The target was the FliG C-terminal domain-containing protein.

Target sequence: MSDLVDFEDLRDLDGSDLRAVLDQVSTEQLLSAMAGTPPGLRRLLLTKLSSSSAVQLEAQINAYGTVSFESAKNAQRALVDALCRLSRAGQVAFDDPEDMVA

Starting nanobody, numbered sequentially along the chain: EVQLVESGGGLVQPGGSLRLSCAASGRLDNINRMGWFRQAPGKGRELVASILSFNGETYYPDSVEGRFTISRDNAKRMVYLQMNSLRAEDTAVYYCAALRFFSDIDEPDYWGQGTQVTVSS

Computed backbone of the complex, before any changes:
């Protein structure tokens, strides 16, 4: 995982790339990460998804409930790892700072 | 990938009961929902039960509500459909299905090969 990439960098993805990253983790990781996301960022990410996906994800986040800080951070780290992996494989359009430094 | 194998289908009299089983293998951690669909002759597939992976919440259409129960055994990687008070209109091929989070319920990512249920006197 690149120390230069944060969970908030997901806002830089278009909708299809965001969905691809979200599909890389377990359902529990997805819900934990999103439940622990600040409402503004969470709303922004949801707007990138199709209406049906956004409604489904939001409903399950609400049903999942509150999560501990540690659980949310671990899950968010898994999503950052997925972003970096997909970016290095050329599967999403994201400029990983670690790849650009070289 | 996910592989689904159904079993437990057969011939049953009206008012009878039958329990279907679905053995799942492969990568299941990104599966958000498991479900049972059925397809009667000359008709499309329709959802008859689903269960959410994270909390076990279930859904049933009105046609089977109160008669069918979906459940799962995570240790055995099994999903079940208990069908009670069976009627002739329940006759169909029943399919186990698995959905990733962002998949449409009408387009499951993985299907089993189906098991026949026939309700006849």
């Amino acid at each position: 995982m690149s120390d230069l990439v944060d969970f908030e960098d997901l806002r830089d993805l278009d909708g299809s790339d965001l969905r691809a990253v979200l599909d890389q983790v377990s359902t529990e990781q997805l819900l934990s990460a999103m439940a622990g996301t600040p409402p503004g960022l969470r709303r922004l990410l949801l707007t990138k998804l199709s209406s049906s996906s956004a409604v489904q994800l939001e409903a399950q986040i609400n049903a999942y409930g509150t999560v501990s800080f540690e659980s949310a951070k671990n899950a968010q780290r898994a999503l950052v790892d997925a972003l970096c992996r997909l970016s290095r494989a050329g599967q999403v359009a994201f400029d990983d700072p670690e790849d650009m430094v070289a | 990938e996910v592989q689904l194998v159904e079993s437990g289908g057969g011939l049953v009299q009206p008012g009878g009961s039958l329990r279907l089983s679905c053995a799942a293998s492969g990568r299941l951690d990104n599966i958000n929902r498991m479900g049972w669909f059925r397809q009667a002759p000359g008709k499309g597939r329709e959802l008859v039960a689903s269960i959410l992976s994270f909390n076990g919440e279930t859904y049933y259409p009105d046609s089977v509500e109160g008669r069918f129960t979906i459940s799962r055994d995570n240790a055995k990687r099994m999903v079940y459909l208990q069908m009670n008070s069976l009627r002739a209109e329940d006759t169909a091929v029943y399919y186990c299905a698995a959905l990733r989070f962002f998949s449409d319920i009408d387009e499951p990512d993985y299907w089993g090969q189906g098991t026949q249920v026939t309700v006849s006197s």

All structures and changes in binding described here came from a model's predictions for each variant, not from measurements.

F101S, in CDR3, made the modelled interaction much weaker. The phenylalanine had rested against target residues T27, L30, L31, Q56, L57 and Q60, with its backbone hydrogen bonded to Q56. With serine, the nanobody could not be placed reliably, suggesting that the starting design depended on the ring to cover this partly hydrophobic patch.

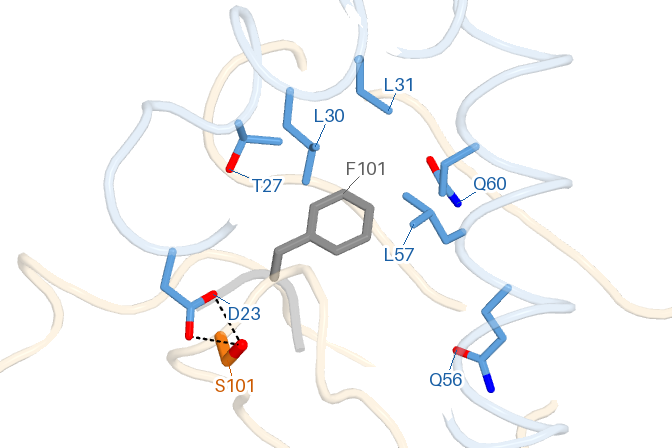
F101S near target T27, L30, L31 and L57, with the old side chain gray, the new one orange and target residues blue. Here and below, any dashes link polar atoms that lie close in one sampled model; only those that persist from model to model count as bonds in the text.

N32D, in CDR1, was predicted to diminish binding relative to the starting design, still the incumbent. The asparagine had only grazed the target, whereas aspartate hydrogen bonded to target T27, and binder N30 gained a bond to the backbone of target D23. Losses elsewhere may have outweighed these gains: binder D29 let go of target S26 and T27, and binder L52 of target Q60.

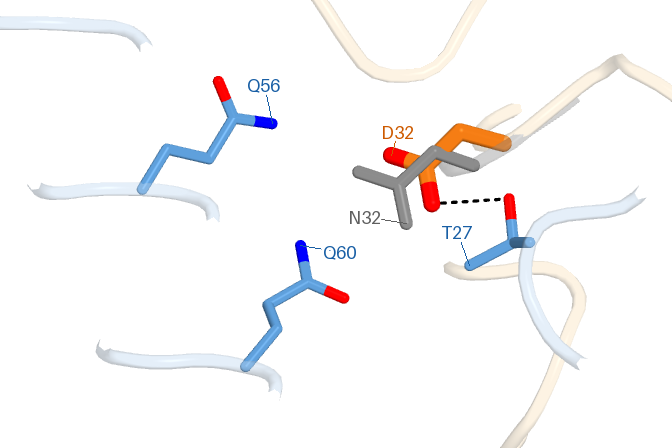
N32D beside target T27, Q56 and Q60.

With L52I+S103G, the modelled interaction got weaker. In CDR2, isoleucine scarcely reached target Q60, which leucine had packed against. In CDR3, glycine gave up serine's light contact with target R19 and Q56 and may have loosened the loop. Either edit could have been responsible.

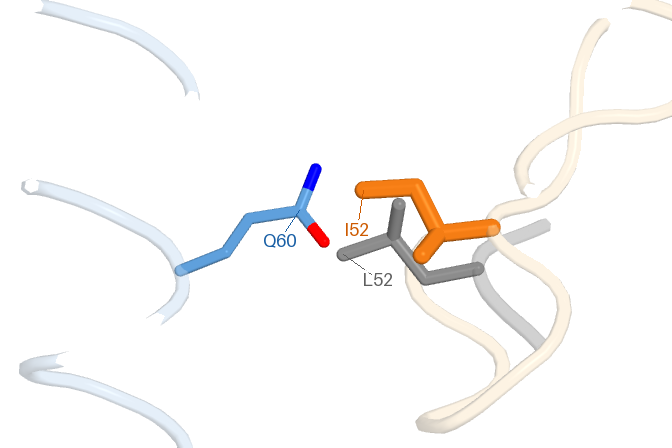
L52I beside target Q60.

N30I+F102D sharply diminished predicted binding. Binder N30 had been peripheral, but F102 in CDR3 had nestled among target R19, L22, L30, L49, S53 and L57. The variant had no dependable pose. Burying a carboxylate among leucines is costly, making F102D the likelier cause, though it was not tried alone.

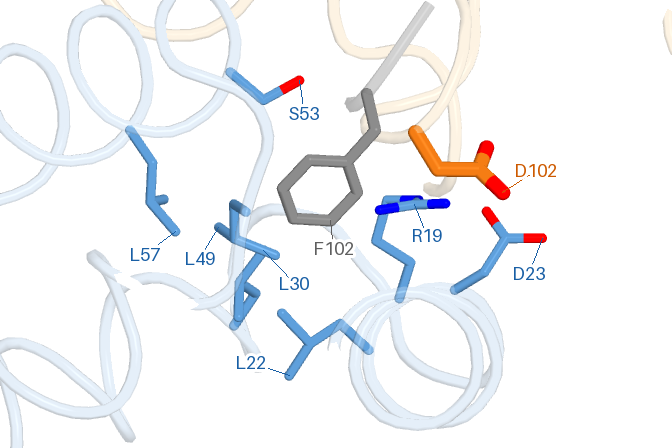
F102D among target R19, L22, L30, L49 and L57.

The CDR2 edit F54N weakened the modelled interaction. Phenylalanine had lain against target L31, Q60, A63 and Y64, a surface the smaller, polar asparagine only skimmed. This helical patch appeared to prefer a broad nonpolar partner.

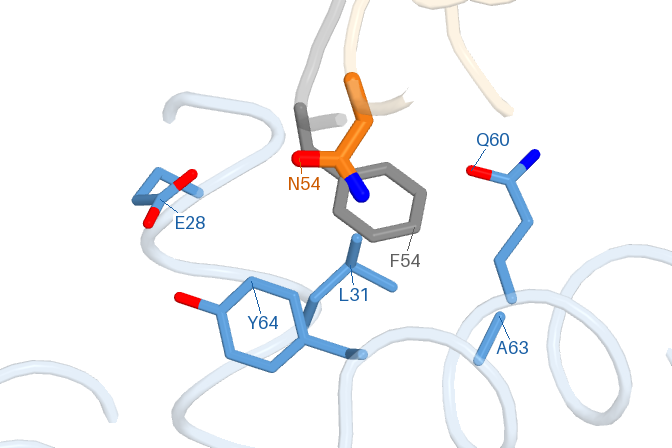
F54N facing target L31, Q60, A63 and Y64.

D29S+N32Q, both in CDR1, was predicted to diminish binding. Binder D29 had leaned on target S26 and shared a backbone hydrogen bond with target T27, while binder N32 had made only glancing contacts. The variant's placement was too uncertain to show what replaced them.

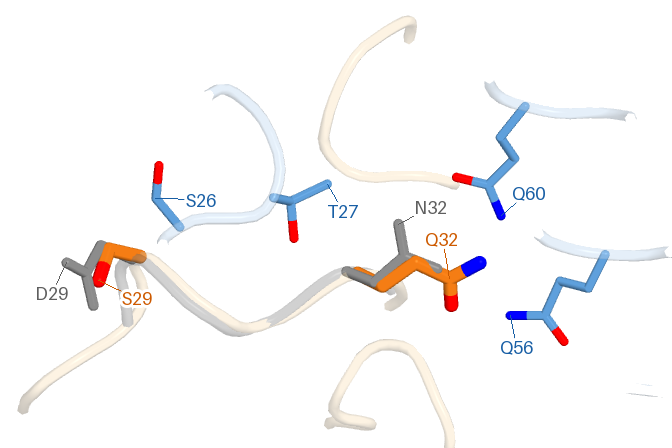
D29S+N32Q near target S26, T27, Q56 and Q60.

R33V also left the modelled interaction weaker. This CDR1 arginine had just brushed target Q60, and valine made no consistent contact. So small a difference did not readily explain the result.

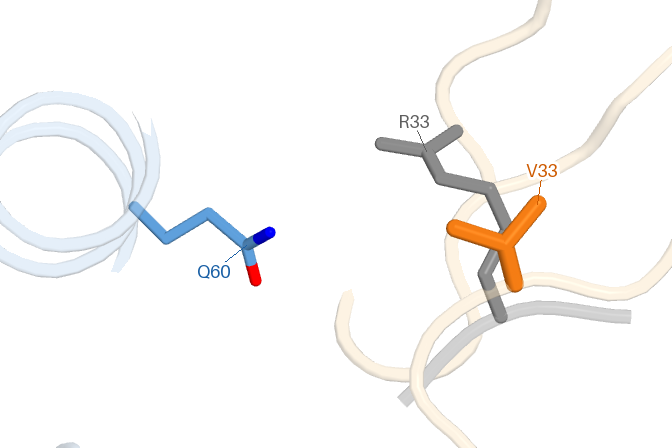
R33V near target Q60.

D29S alone left predicted binding essentially unchanged, and the incumbent stayed. Serine lost the packing against target S26 but kept the backbone hydrogen bond with target T27, suggesting that the main chain mattered more here. It also pointed to N32Q, alone or in combination, as the liability in D29S+N32Q.

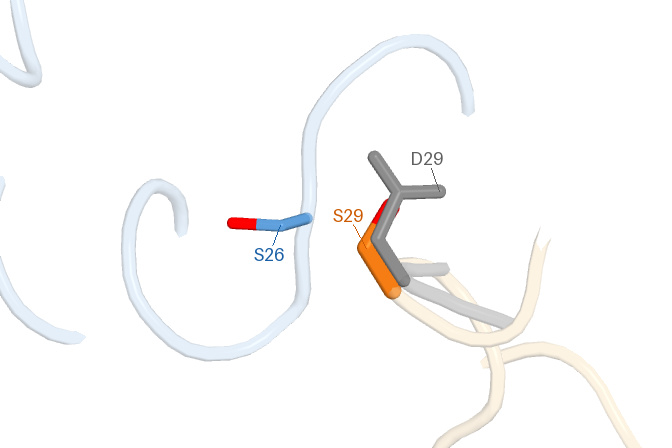
D29S beside target S26.

D29Y+N30D made the modelled interaction far weaker. These CDR1 positions had sat along the target's stretch from D23 to T27, and no reliable pose remained. Tyrosine may have been too bulky to preserve the backbone bond, or the new aspartate may have been repelled by target D23.

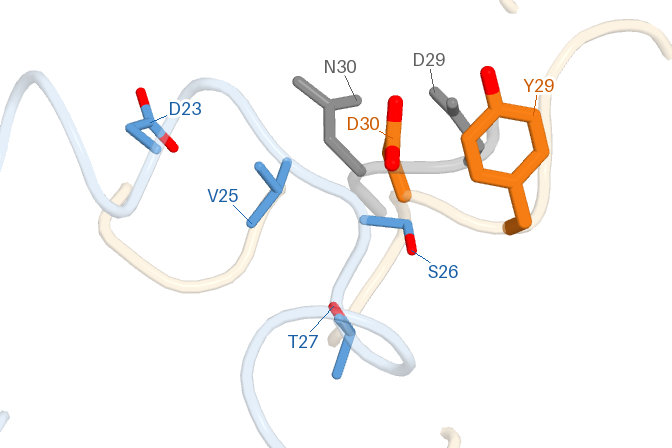
D29Y+N30D along target D23, V25, S26 and T27.

L99I+F101S, both in CDR3, was predicted to boost binding greatly and became the incumbent. Binder S101 traded the ring's broad packing for a hydrogen bond to target T27. Binder R27 left the backbone of target Q24 for those of D23 and V25 and formed a salt bridge with D23, while binder F102 lost its packing against target L30 and S53.

Position 99 had no consistent target contact with either side chain, yet F101S without L99I had fared very poorly. Isoleucine, which branches closer to the backbone, may have reshaped the loop so that serine fitted. An edit's value can thus depend on a neighbour outside the interface.

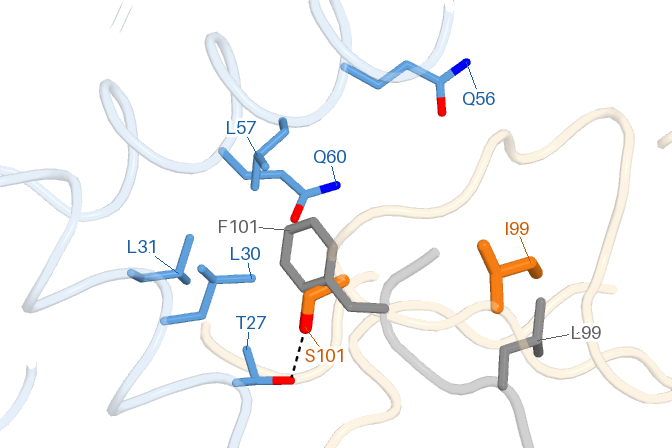
L99I+F101S with target T27, L30, L31, Q56, L57 and Q60.

On this new incumbent, S101Y+F102Y greatly weakened the modelled interaction. Binder S101 had bonded to target T27, and binder F102 had packed against target R19, L22 and D23. The variant could not be positioned with confidence, perhaps because two adjacent tyrosines crowded the site.

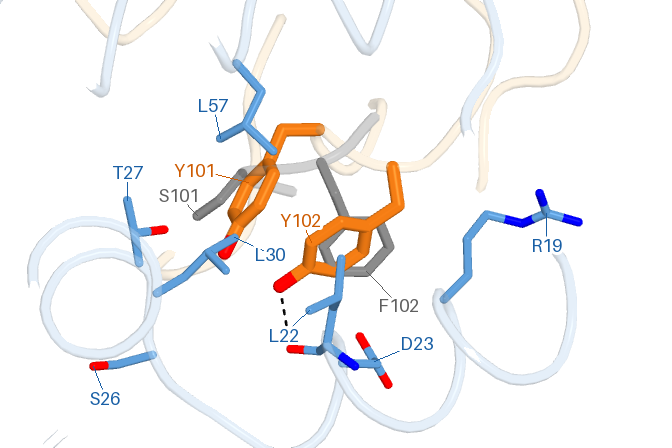
S101Y+F102Y near target R19, L22, D23 and T27.

Predicted binding diminished steeply with D29T+S101T. Both original residues had hydrogen bonded to target T27, D29 through its backbone, and the variant found no convincing pose. Threonine retains serine's hydroxyl, but its branching at either position might have disturbed the close approach to the target.

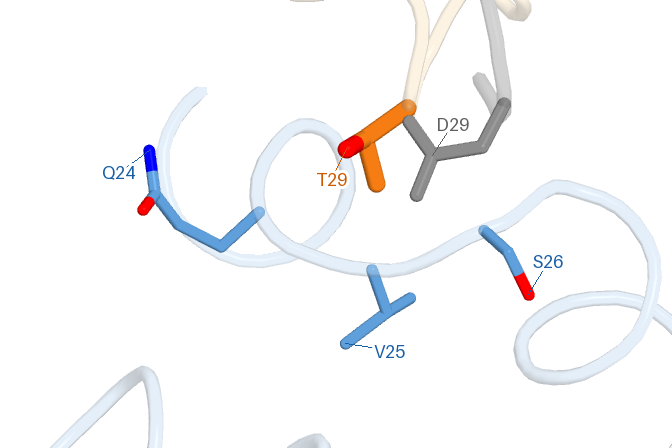
D29T beside target Q24, V25 and S26.

L52I+S53L, in CDR2, strengthened the modelled interaction, and both edits were carried forward. The contacts did not explain why: binder I52 touched target Q60 less than leucine had, and binder position 53 made no lasting contact before or after. L52I had earlier been part of a losing pair, but both its partner and the background differed, so neither edit could take sole credit.

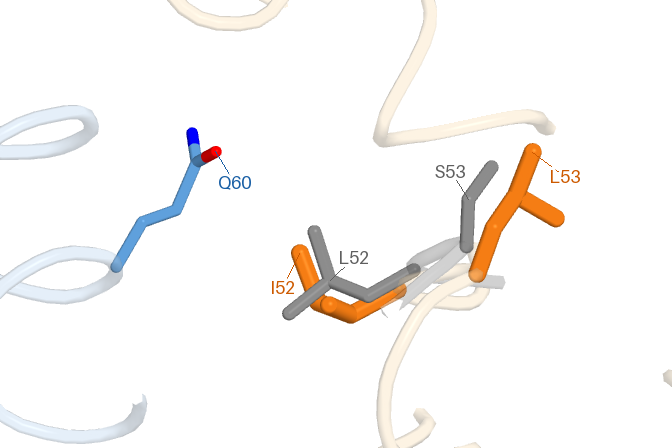
L52I+S53L with target Q60.

I52L+N55W was predicted to diminish binding severely. In the incumbent, these CDR2 residues had lightly touched target Q60 and A63, respectively, and the variant had no trustworthy pose. Since earlier incumbents had accommodated L52, the bulky tryptophan was the more plausible obstacle.

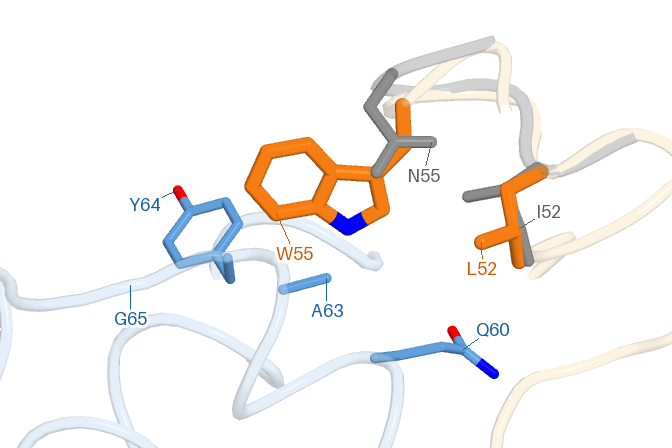
I52L+N55W, laid onto the earlier design's pose, near target Q60, A63, Y64 and G65.

With D104T, in CDR3, the modelled interaction got stronger, giving a new incumbent. Aspartate had hydrogen bonded to target S52 and, through the backbone, S53. Threonine bonded to target S52 and Q56 and also packed against S52. Nearby, binder D106 gained a hydrogen bond to target S52, although binder I105 lost its packing against target Q56. A neutral residue that both donates and accepts hydrogen bonds seemed to suit this polar helical surface.

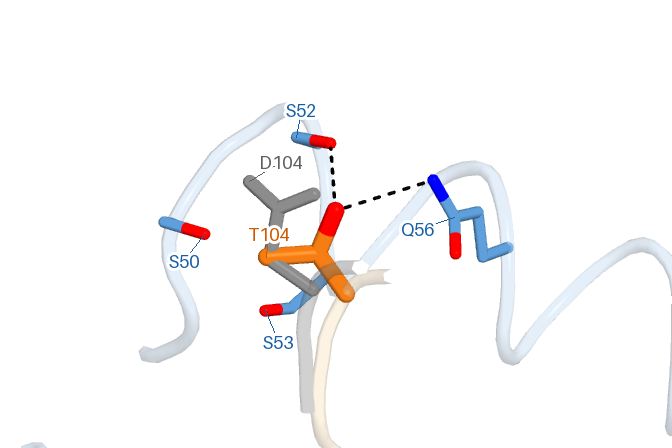
D104T beside target S50, S52, S53 and Q56.

R27K+D29P, in CDR1, left the modelled interaction much weaker. Binder R27 had held target D23 and V25, and the backbone of binder D29 had bonded to target T27. No reliable pose survived. Lysine cannot reproduce arginine's spread of hydrogen bonds, and proline lacks a backbone NH, so either could have undone this network.

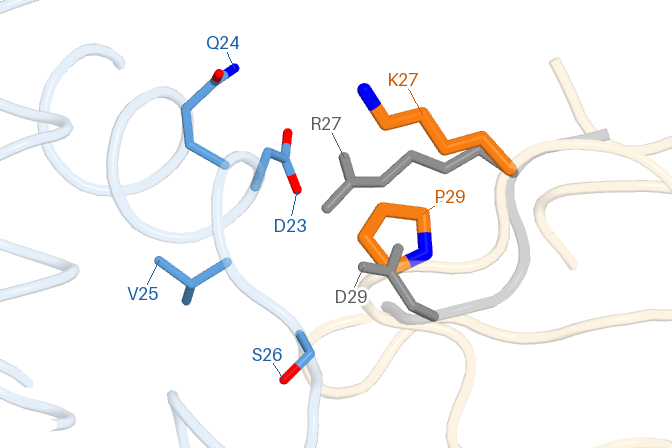
R27K+D29P along target D23, Q24, V25 and S26.

S101L was predicted to diminish binding greatly. Serine had by now been resting against target T27, whereas leucine reached target L30, L57 and Q60. Meanwhile, binder R27 lost its salt bridge and binder N30 its hydrogen bond to target D23, and binder N32 stopped packing against target T27. The added hydrophobic contact apparently came at the expense of CDR1.

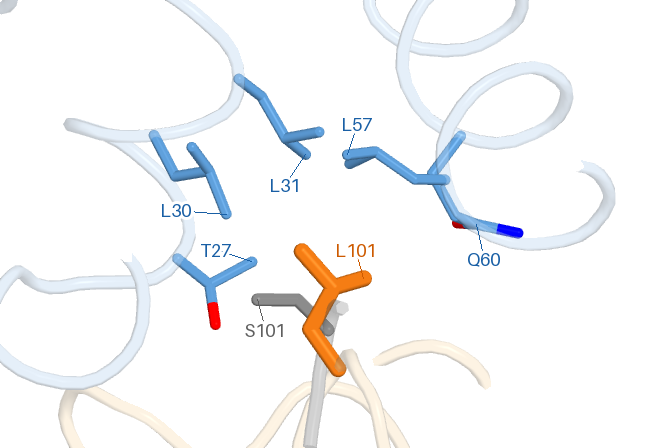
S101L among target T27, L30, L31, L57 and Q60.

S101L+F102L likewise made the modelled interaction far weaker than the incumbent's. Binder L101 met target L30, L31, L57 and Q60, while binder L102 kept much of the ring's packing and added backbone hydrogen bonds to target R19 and S53. However, the same three CDR1 contacts disappeared, and binder R100 came close to the similarly charged target R19. New bonds from binder R27 and S103 to target Q24 and R19, respectively, evidently did not compensate.

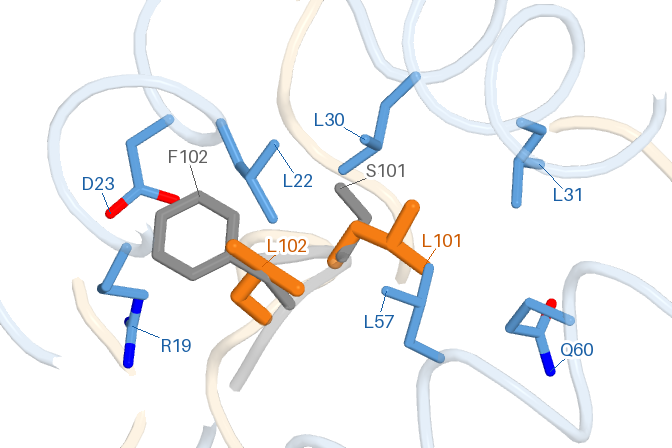
S101L+F102L among target R19, L22, L30, L31, L57 and Q60.

The best design overall carried L52I+S53L+L99I+F101S+D104T, and its modelled interaction was much stronger than the starting nanobody's, with a confidently predicted interface.

Final sequence: EVQLVESGGGLVQPGGSLRLSCAASGRLDNINRMGWFRQAPGKGRELVASIILFNGETYYPDSVEGRFTISRDNAKRMVYLQMNSLRAEDTAVYYCAAIRSFSTIDEPDYWGQGTQVTVSS

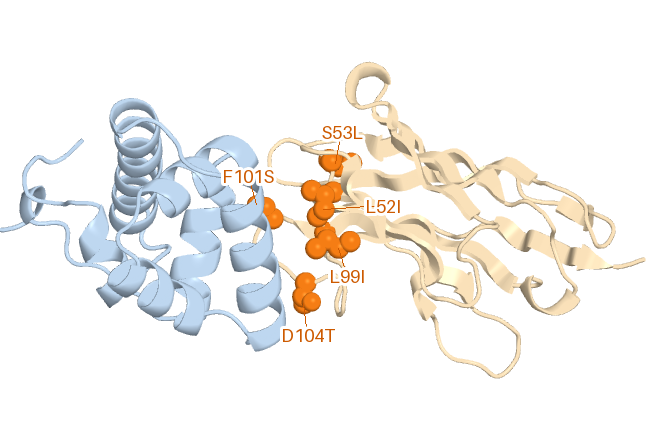
The final complex, with the target pale blue, the binder pale orange and side chains that differ from the start as orange spheres.

The predictions favored a binder that combined a polar grip on target D23 through T27 with two aromatic contacts. Binder R27 and R100 supplied positive charges for target D23, binder N30 added a hydrogen bond to it, and the backbone at binder position 29 paired with target T27, tolerating aspartate or serine in the starting design. Asparagine was preferred at binder position 32. Binder F54 covered target L31, A63 and Y64, while binder F102 covered target R19, L22, D23 and L30. Elsewhere in CDR3, the predictions favored small hydroxyl residues: threonine at 104, facing target S52 and Q56, and serine at 101, provided I99 accompanied it.

They disfavored a small polar residue at binder position 54, valine in place of R33, and leucine at 101, where extra packing came with lost CDR1 contacts. Paired edits also suggested, less conclusively, avoiding replacements for binder R27 or F102, bulky, branched or proline residues at 29, and tryptophan at 55.